Nanobody mutations against a Fido domain protein

The target is a Fido domain-containing protein from Pseudonocardiaceae, possibly one domain of a longer chain. The site is a helical surface with loops along its edge.

Target sequence: MADWRYLTSAELIELSRPHGAGPVIKPEGLESAVAAPARTFGGDELYPDVADKAAALAYGVVKVHHPFMDGNKRTAAIGMLTFCYVNGFVPMITQSELVALIVLAARGDADQAAMAGFVRDRLS

Starting nanobody sequence: QVQLQESGGGLVQPGGSLRLSCAASGDISKAYALGWYRQSPGKQRELVATINLYGNARHVYSVKGRFTISRENAKNAWYLQMNSLKPEDTGVYYCHAVLSVFDESWGQGTQVTVSS

Here is the predicted structure of the unmutated complex.
């Protein structure tokens, strides 16, 4: 088993606060979003690699749960990148590419798998 | 803004060794990732090695076993020890730091030439 570093709700709140995110209006939704990367089904990880896990977190925040009053897109972007970094991966994504991806996800024009593919293609 | 400066490049014969250093103008102890990248003539810049805030290092397959990244937070510096150098290692080497999620810096580059 890989030793994954997962972000907590508290960590995600603190990471996004300087960027104007908050307050949390759906605390159970936030908990579900931060828990998603570790989810298993039948003893197997639903999201086995860093790209799948980072996408699960970001999509959970920006599309599925929308737990912040303001700043869900920014929080999703921050969470996705931070998840990669703390797990030893440096995706080469420009800020404008990241914003475009998150906006597409928020609109429903990119699904979670598309987000994962985007991240995976930019890992080295 | 944190500034990065590479040193230690030069001309070396195949099989030789070099040690690259990157000095940062500010605190790197909480940087999410520190890295070395290289660019050969006519090619895009490519990853060589990274080390994260927990000290976990990753090296690309082509340099694994020959190159070692390390960090020295007390000196705001990190290093690339390059052993068993080959002509294909020739290029400009850049240090890179991810200081926070949207705050990254690049060095100016140092030339490494491996030739007889």
């Amino acid at each position: 088993m890989a030793d994954w570093r997962y972000l907590t709700s508290a960590e995600l709140i603190e990471l996004s606060r300087p960027h104007g995110a908050g307050p949390v209006i759906k605390p159970e939704g936030l908990e579900s979003a931060v828990a998603a990367p570790a989810r298993t089904f039948g003893g197997d990880e639903l999201y086995p690699d860093v790209a799948d896990k980072a996408a699960a977190l970001a999509y959970g925040v920006v599309k599925v749960h929308h737990p912040f009053m303001d700043g869900n897109k920014r929080t999703a972007a921050i969470g996705m990148l931070t998840f990669c970094y703390v797990n030893g991966f440096v995706p080469m994504i420009t800020q404008s590419e990241l914003v475009a991806l998150i906006v597409l996800a928020a609109r429903g024009d990119a699904d979670q798998a598309a987000m994962a593919g985007f991240v995976r293609d930019r890992l080295s | 803004q944190v500034q990065l400066q590479e040193s230690g490049g030069g001309l070396v014969q195949p099989g030789g060794s070099l040690r690259l250093s990157c000095a940062a103008s500010g605190d790197i102890s909480k940087a999410y990732a520190l890295g070395w990248y290289r660019q050969s003539p006519g090619k895009q810049r490519e990853l060589v090695a990274t080390i994260n805030l927990y000290g976990n290092a990753r090296h690309v397959y082509s340099v694994k076993g020959r190159f070692t990244i390390s960090r020295e937070n007390a000196k705001n510096a990190w290093y690339l020890q390059m052993n068993s150098l080959k002509p294909e290692d020739t290029g400009v080497y850049y240090c890179h730091a991810v200081l926070s999620v949207f705050d990254e810096s690049w060095g100016q580059g140092t030339q490494v030439t491996v030739s007889s």

Residues are numbered sequentially along each chain, not by an antibody scheme. At the start, the binder's CDR3 rests on target Ile78, Leu81 and Tyr85, CDR1 on Thr82, Tyr85 and Val86, and CDR2 near Arg5 and Gly88. All structures and binding changes here are computed, reflecting how a model judges each predicted interface, and none is measured. Mutations are always in the binder, and each mutant is compared with the working design, the best so far.

The first mutation is Asn56→Ile, at a CDR2 residue with no lasting target contact. The mutant ranks far better and becomes the working design. Ile56 only grazes target Val86, but binder Asn52 and Arg58 gain hydrogen bonds to the backbone of target Tyr85 and Asn87, respectively. The benefit may come indirectly, from how the loop sits.

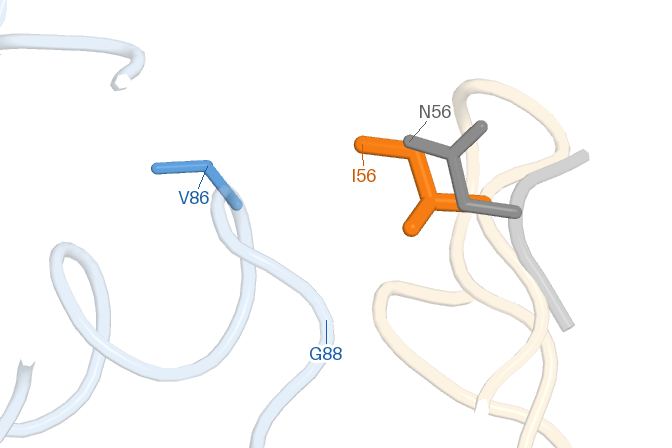
Asn56→Ile near target Val86 and Gly88, with the old side chain gray, the new one orange and target residues blue. These views use one predicted model apiece and draw its polar contacts as dashes; the text goes by what most predictions agree on, which may be fewer bonds.

Asn52→Asp and Tyr54→Ser come together in CDR2. Asn52 hydrogen-bonds to the backbone of target Tyr85 and Val86, and Tyr54 lies against target Arg5 and Val86. Predicted affinity falls, and the pair is set aside. In a shifted pose, Asp52 forms a salt bridge with target Arg5 and Ser54 hydrogen-bonds to target Glu11. These bonds apparently do not repay what is lost, including binder Tyr32's contact with target Tyr85.

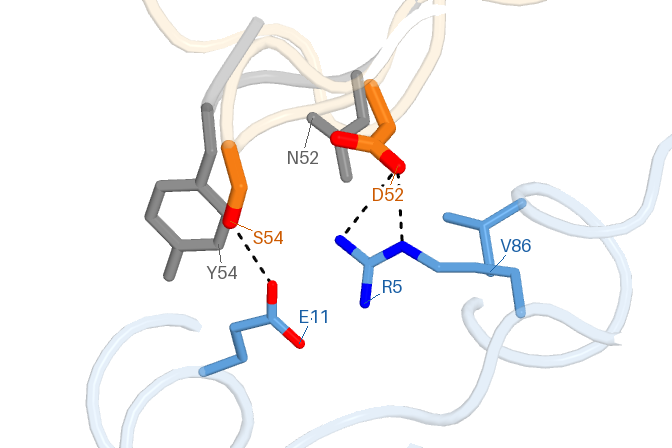
Asn52→Asp and Tyr54→Ser with target Arg5, Glu11 and Val86, the old binder laid onto the new pose.

Tyr54→Arg is paired with Phe102→Leu, changing the ring beside target Arg5 and the CDR3 ring against target His19, Ile78 and Leu81. The mutant is expected to be a much weaker binder and has no reliable placement. Repulsion from target Arg5 and reduced hydrophobic cover are both plausible causes.

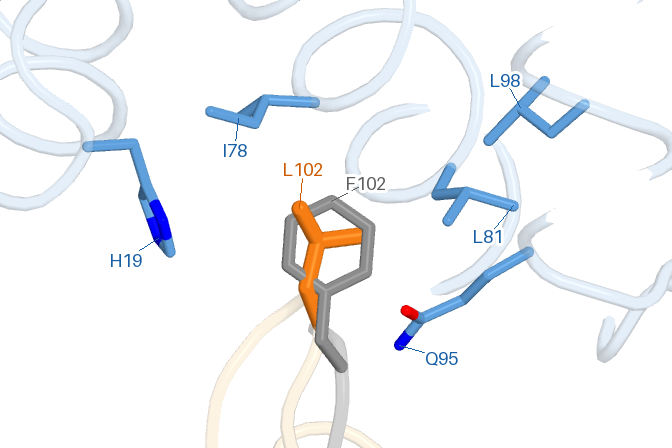
Phe102→Leu with target His19, Ile78, Leu81, Gln95 and Leu98.

Tyr54→Ser alone takes away the ring touching target Arg5 and Val86. This is predicted to destabilize the complex severely. Ser54 finds no steady partner, and binder Asn52 loses its hold on target Tyr85 and Gly88. The milder setback with Asp52 present suggests that the serine depends on that neighbor.

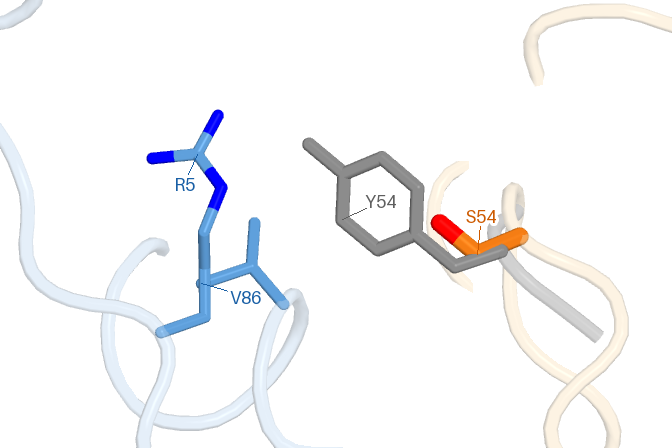
Tyr54→Ser with target Arg5 and Val86.

Asn52→Asp and Tyr54→Ser return with Glu104→Ser. Asn52 and Tyr54 both meet target Val86, while Glu104 in CDR3 just brushes target Met92. The mutant outperforms in silico, and all three mutations enter the working design. The pose shifts, again linking Asp52 to target Arg5 and Ser54 to target Glu11, and binder Tyr37 bonds to the backbone of target Gly88. Since the pair alone ranks worse, Glu104→Ser makes the difference in this background. Its faint contact with target Val90 does not explain why, though shedding a poorly partnered charge could help.

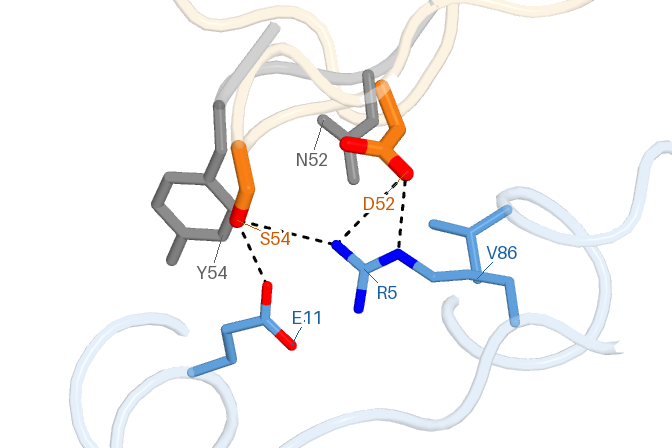
Asn52→Asp and Tyr54→Ser beside target Arg5, Glu11 and Val86, with the old binder superposed on the new pose.

Ala33→Arg and Asp52→Asn alter a small CDR1 residue against target Tyr85 and the partner of target Arg5. Predicted affinity falls steeply, with no dependable pose. Arginine may be too large here, and neutral asparagine cannot form the salt bridge.

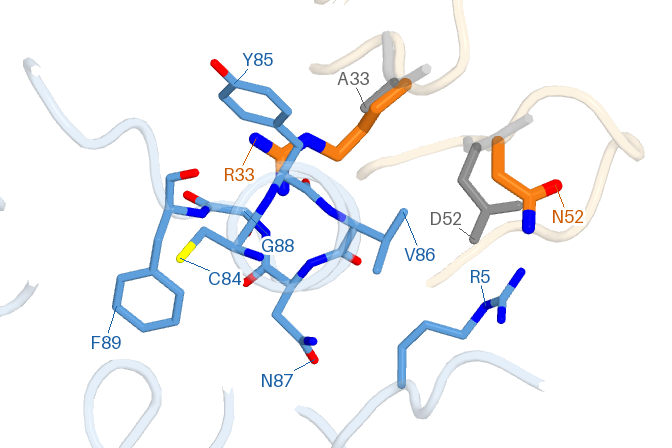
Ala33→Arg and Asp52→Asn near target Arg5, Tyr85 and Val86, the mutant laid onto the earlier design's pose.

Tyr32→Phe accompanies Asp52→Asn. Tyr32 in CDR1 touches target Leu15 and Thr82, and Asp52 pairs with target Arg5. The mutant ranks worse. The binder shifts, putting Phe32 on target Tyr85 and returning Asn52 to its former backbone bonds. The salt bridge may be what holds the newer pose, although the lost hydroxyl could also matter.

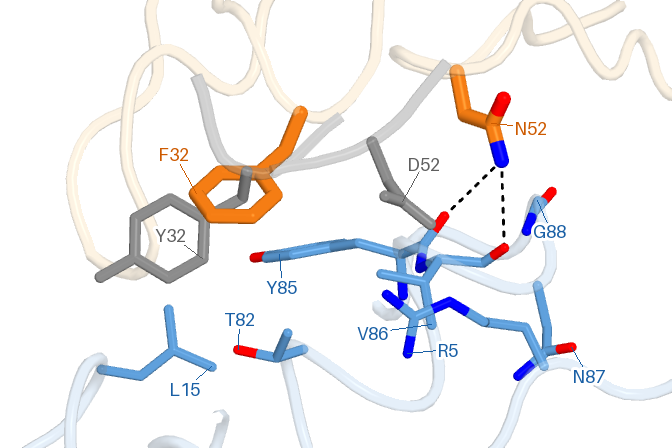
Tyr32→Phe and Asp52→Asn with target Arg5, Leu15, Thr82, Tyr85 and Val86.

Asp52→Ser and Arg58→Lys change two CDR2 residues that contact target Arg5. Arg58 also hydrogen-bonds to the backbone of target Asp3 and Val86. A much weaker binder is expected. The pose moves, Ser52 makes only glancing contacts, and Lys58 lies against target Gly88 and Phe89 without those bonds. Lysine keeps the charge but lacks arginine's broad array of donors, which may compound the loss of the salt bridge.

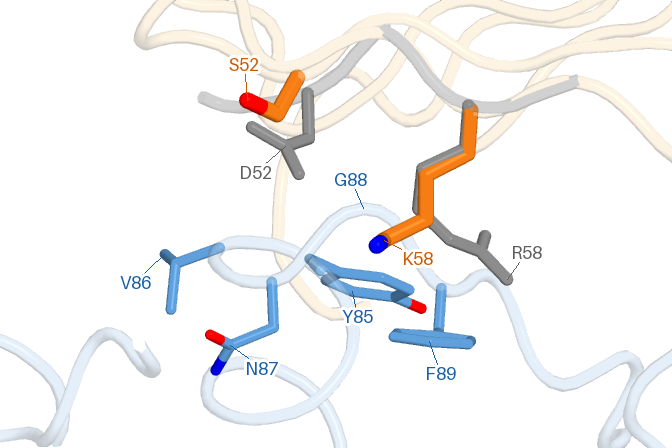
Arg58→Lys and Asp52→Ser with target Tyr85 through Phe89, the old binder laid onto the new pose.

His59→Tyr, Val98→Leu and Val101→Trp each add bulk. His59 in CDR2 skims target Ala2. In CDR3, Val98 rests on target Tyr85, and Val101 touches target Leu81 while its backbone bonds to Tyr85. The mutant underperforms badly in silico and cannot be placed with confidence. Crowding against the helix is possible, but no single mutation can be blamed.

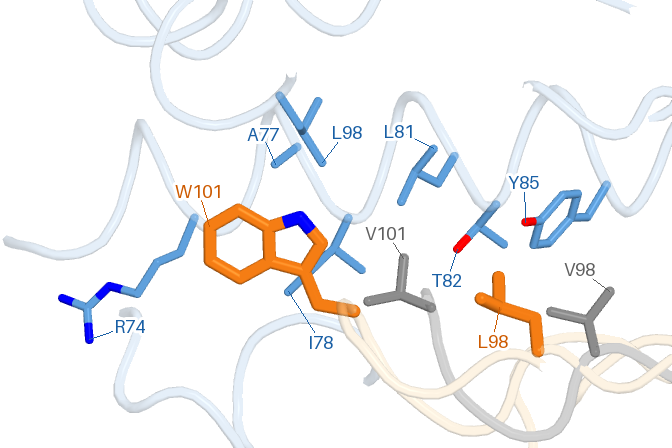
Val101→Trp and Val98→Leu near target Ile78, Leu81, Thr82 and Tyr85.

Tyr32→Trp, Ile56→Val and Val98→Leu span all three CDRs. The old residues touch target Leu15 and Thr82, Arg5, and Tyr85, respectively. Together the mutations are predicted to destabilize the complex greatly, and no trustworthy pose emerges. The larger side chains may fit poorly, or the shorter valine may support CDR2 less well.

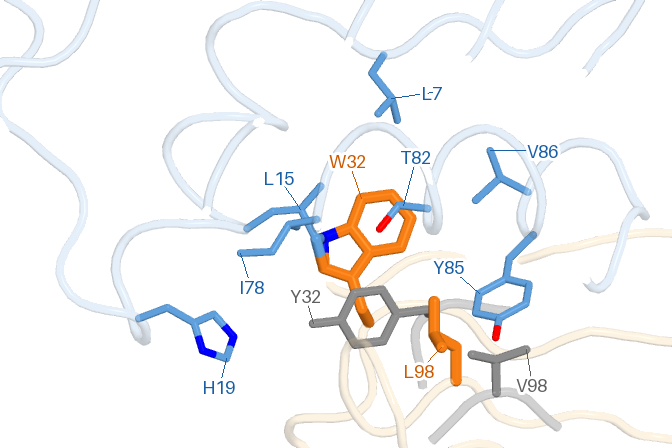
Tyr32→Trp and Val98→Leu near target Leu15, Thr82, Tyr85 and Val86.

Val98→Phe, Val101→Leu and Phe102→Lys rework CDR3. The valines touch target Tyr85 and Leu81, and Phe102 now sits among target Leu81, Thr94, Gln95 and Leu98. Predicted affinity falls. In a shifted pose, Phe98 spreads across target Ile78, Leu81, Thr82 and Tyr85, Leu101 moves toward target His19, and Lys102 keeps only target Gln95. So a large residue can fit at 98 if the binder moves, but the extra packing seems not to offset the losses around Phe102 and elsewhere.

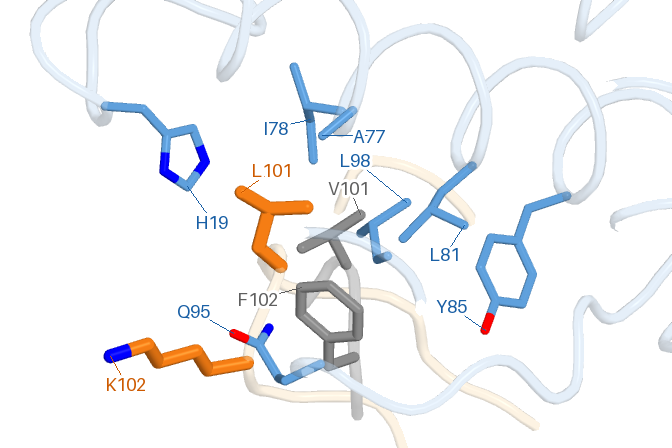
Val101→Leu and Phe102→Lys with target His19, Ile78, Leu81, Gln95 and Leu98.

Ser54→Val, Ile56→Phe and Arg58→Lys all lie in CDR2. Ser54 bonds to target Glu11, Ile56 leans on target Arg5, and Arg58 bonds to the target backbone. This mutant ranks far worse, and its placement is uncertain. Valine has no hydroxyl to offer Glu11, one of several possible causes.

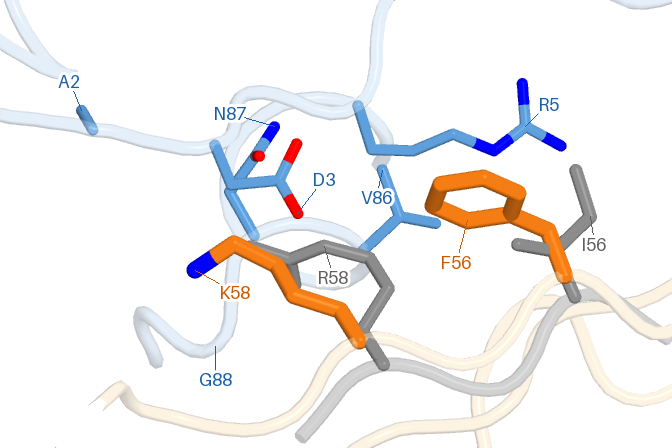
Arg58→Lys and Ile56→Phe near target Asp3, Arg5, Val86 and Asn87.

Tyr32→Ser shrinks the residue against target Leu15 and Thr82. Predicted affinity drops sharply. Ser32 hardly reaches them, and the backbone bonds from binder Tyr61 to target Met1 and from binder Val101 to target Tyr85 disappear. A small polar residue here may loosen the wider interface.

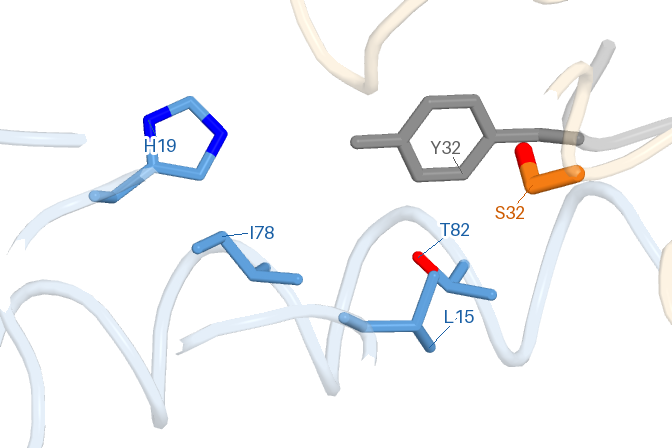
Tyr32→Ser with target Leu15, His19, Ile78 and Thr82.

Tyr32→Leu changes the same contact with target Leu15 and Thr82, alongside Ala57→Thr at a CDR2 position with no steady target partner. The mutant is expected to be a stronger binder, and both mutations join the working design. Leu32 touches target Leu15, Thr82 and Val86 only lightly, much as serine does, and Thr57 stays clear, so contacts do not explain the gain. Leucine may suit this largely nonpolar patch, but the credit cannot be divided.

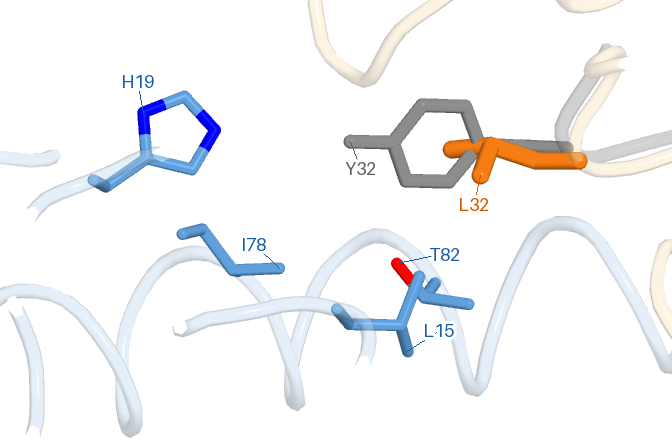
Tyr32→Leu with target Leu15, His19, Ile78 and Thr82.

Leu32→Ser is combined with Val101→Tyr. Leu32 is close to target Leu15, and Val101 sits on target Ile78 and Leu81. In silico the mutant underperforms by a wide margin, with no credible pose. Serine at 32 is already costly on its own, so the tyrosine's share is unclear.

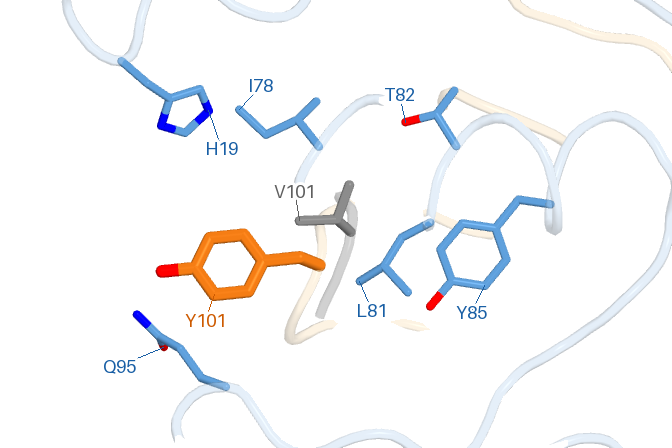
Val101→Tyr near target Ile78, Leu81 and Tyr85, the mutant laid onto the earlier design's pose.

Thr50→Glu changes a CDR2 residue in slight contact with target Val86 and Gly88. The mutant ranks far worse. Glu50 presses on target Val86, while binder Ala33 loses target Tyr85 and binder Tyr37 and Leu47 lose their packing with target Gly88. A longer, charged side chain with no partner may wedge the surfaces apart.

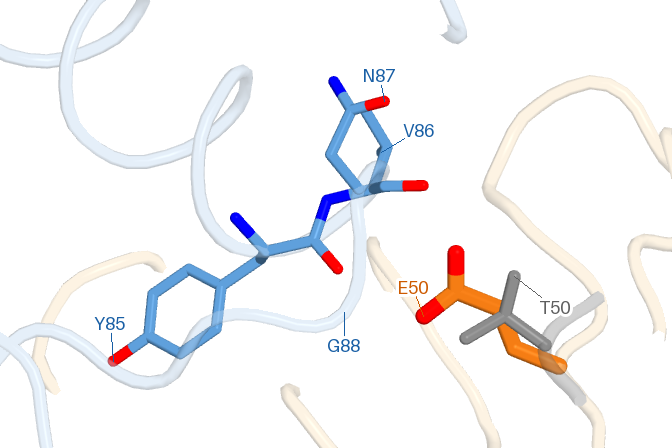
Thr50→Glu with target Tyr85, Val86, Asn87 and Gly88.

Ala33→Leu enlarges the residue against target Tyr85. It is predicted to destabilize the complex strongly, leaving no reliable pose. Together with the arginine mutant, this suggests room for only a small side chain.

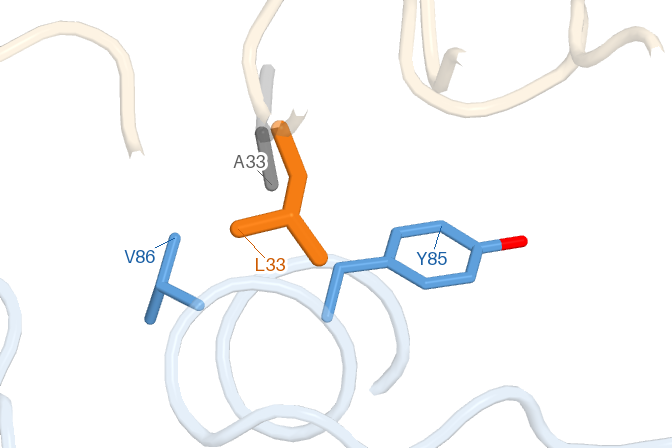
Ala33→Leu with target Tyr85 and Val86.

The best design overall carries Tyr32→Leu, Asn52→Asp, Tyr54→Ser, Asn56→Ile, Ala57→Thr and Glu104→Ser. It ranks far better than the start, and its interface is predicted with confidence.

Final nanobody sequence: QVQLQESGGGLVQPGGSLRLSCAASGDISKALALGWYRQSPGKQRELVATIDLSGITRHVYSVKGRFTISRENAKNAWYLQMNSLKPEDTGVYYCHAVLSVFDSSWGQGTQVTVSS

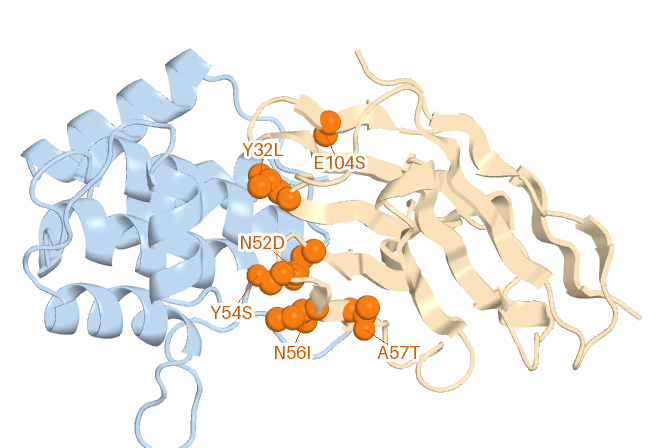
The final complex, with the target pale blue, the binder pale orange and side chains that differ from the start as orange spheres.

Against this target, the predictions favor hydrophobic cover on the helical face and matched polar groups beside it. Binder Ala33 and Val98 fit against target Tyr85, Val101 covers target Ile78 and Leu81, and Phe102 reaches target Leu81 and Leu98. In CDR2, they favor an acid at 52 for target Arg5, a small hydroxyl at 54 for target Glu11, isoleucine at 56 and arginine at 58 to bond with the target backbone. The Asp52 and Ser54 pair pays off only with Glu104→Ser. The framework also contributes: binder Tyr37 and Leu47 meet target Gly88, Tyr61 holds the target's N-terminus, and Lys64 pairs with target Asp3.

The clearest things to avoid in the binder are bulk at 33, glutamate at 50, serine at 32, and serine at 54 without Asp52. Mutants that enlarge Val98 or Val101, or replace Asp52, Arg58 or Phe102, also rank worse, though each carries other mutations that may share the blame.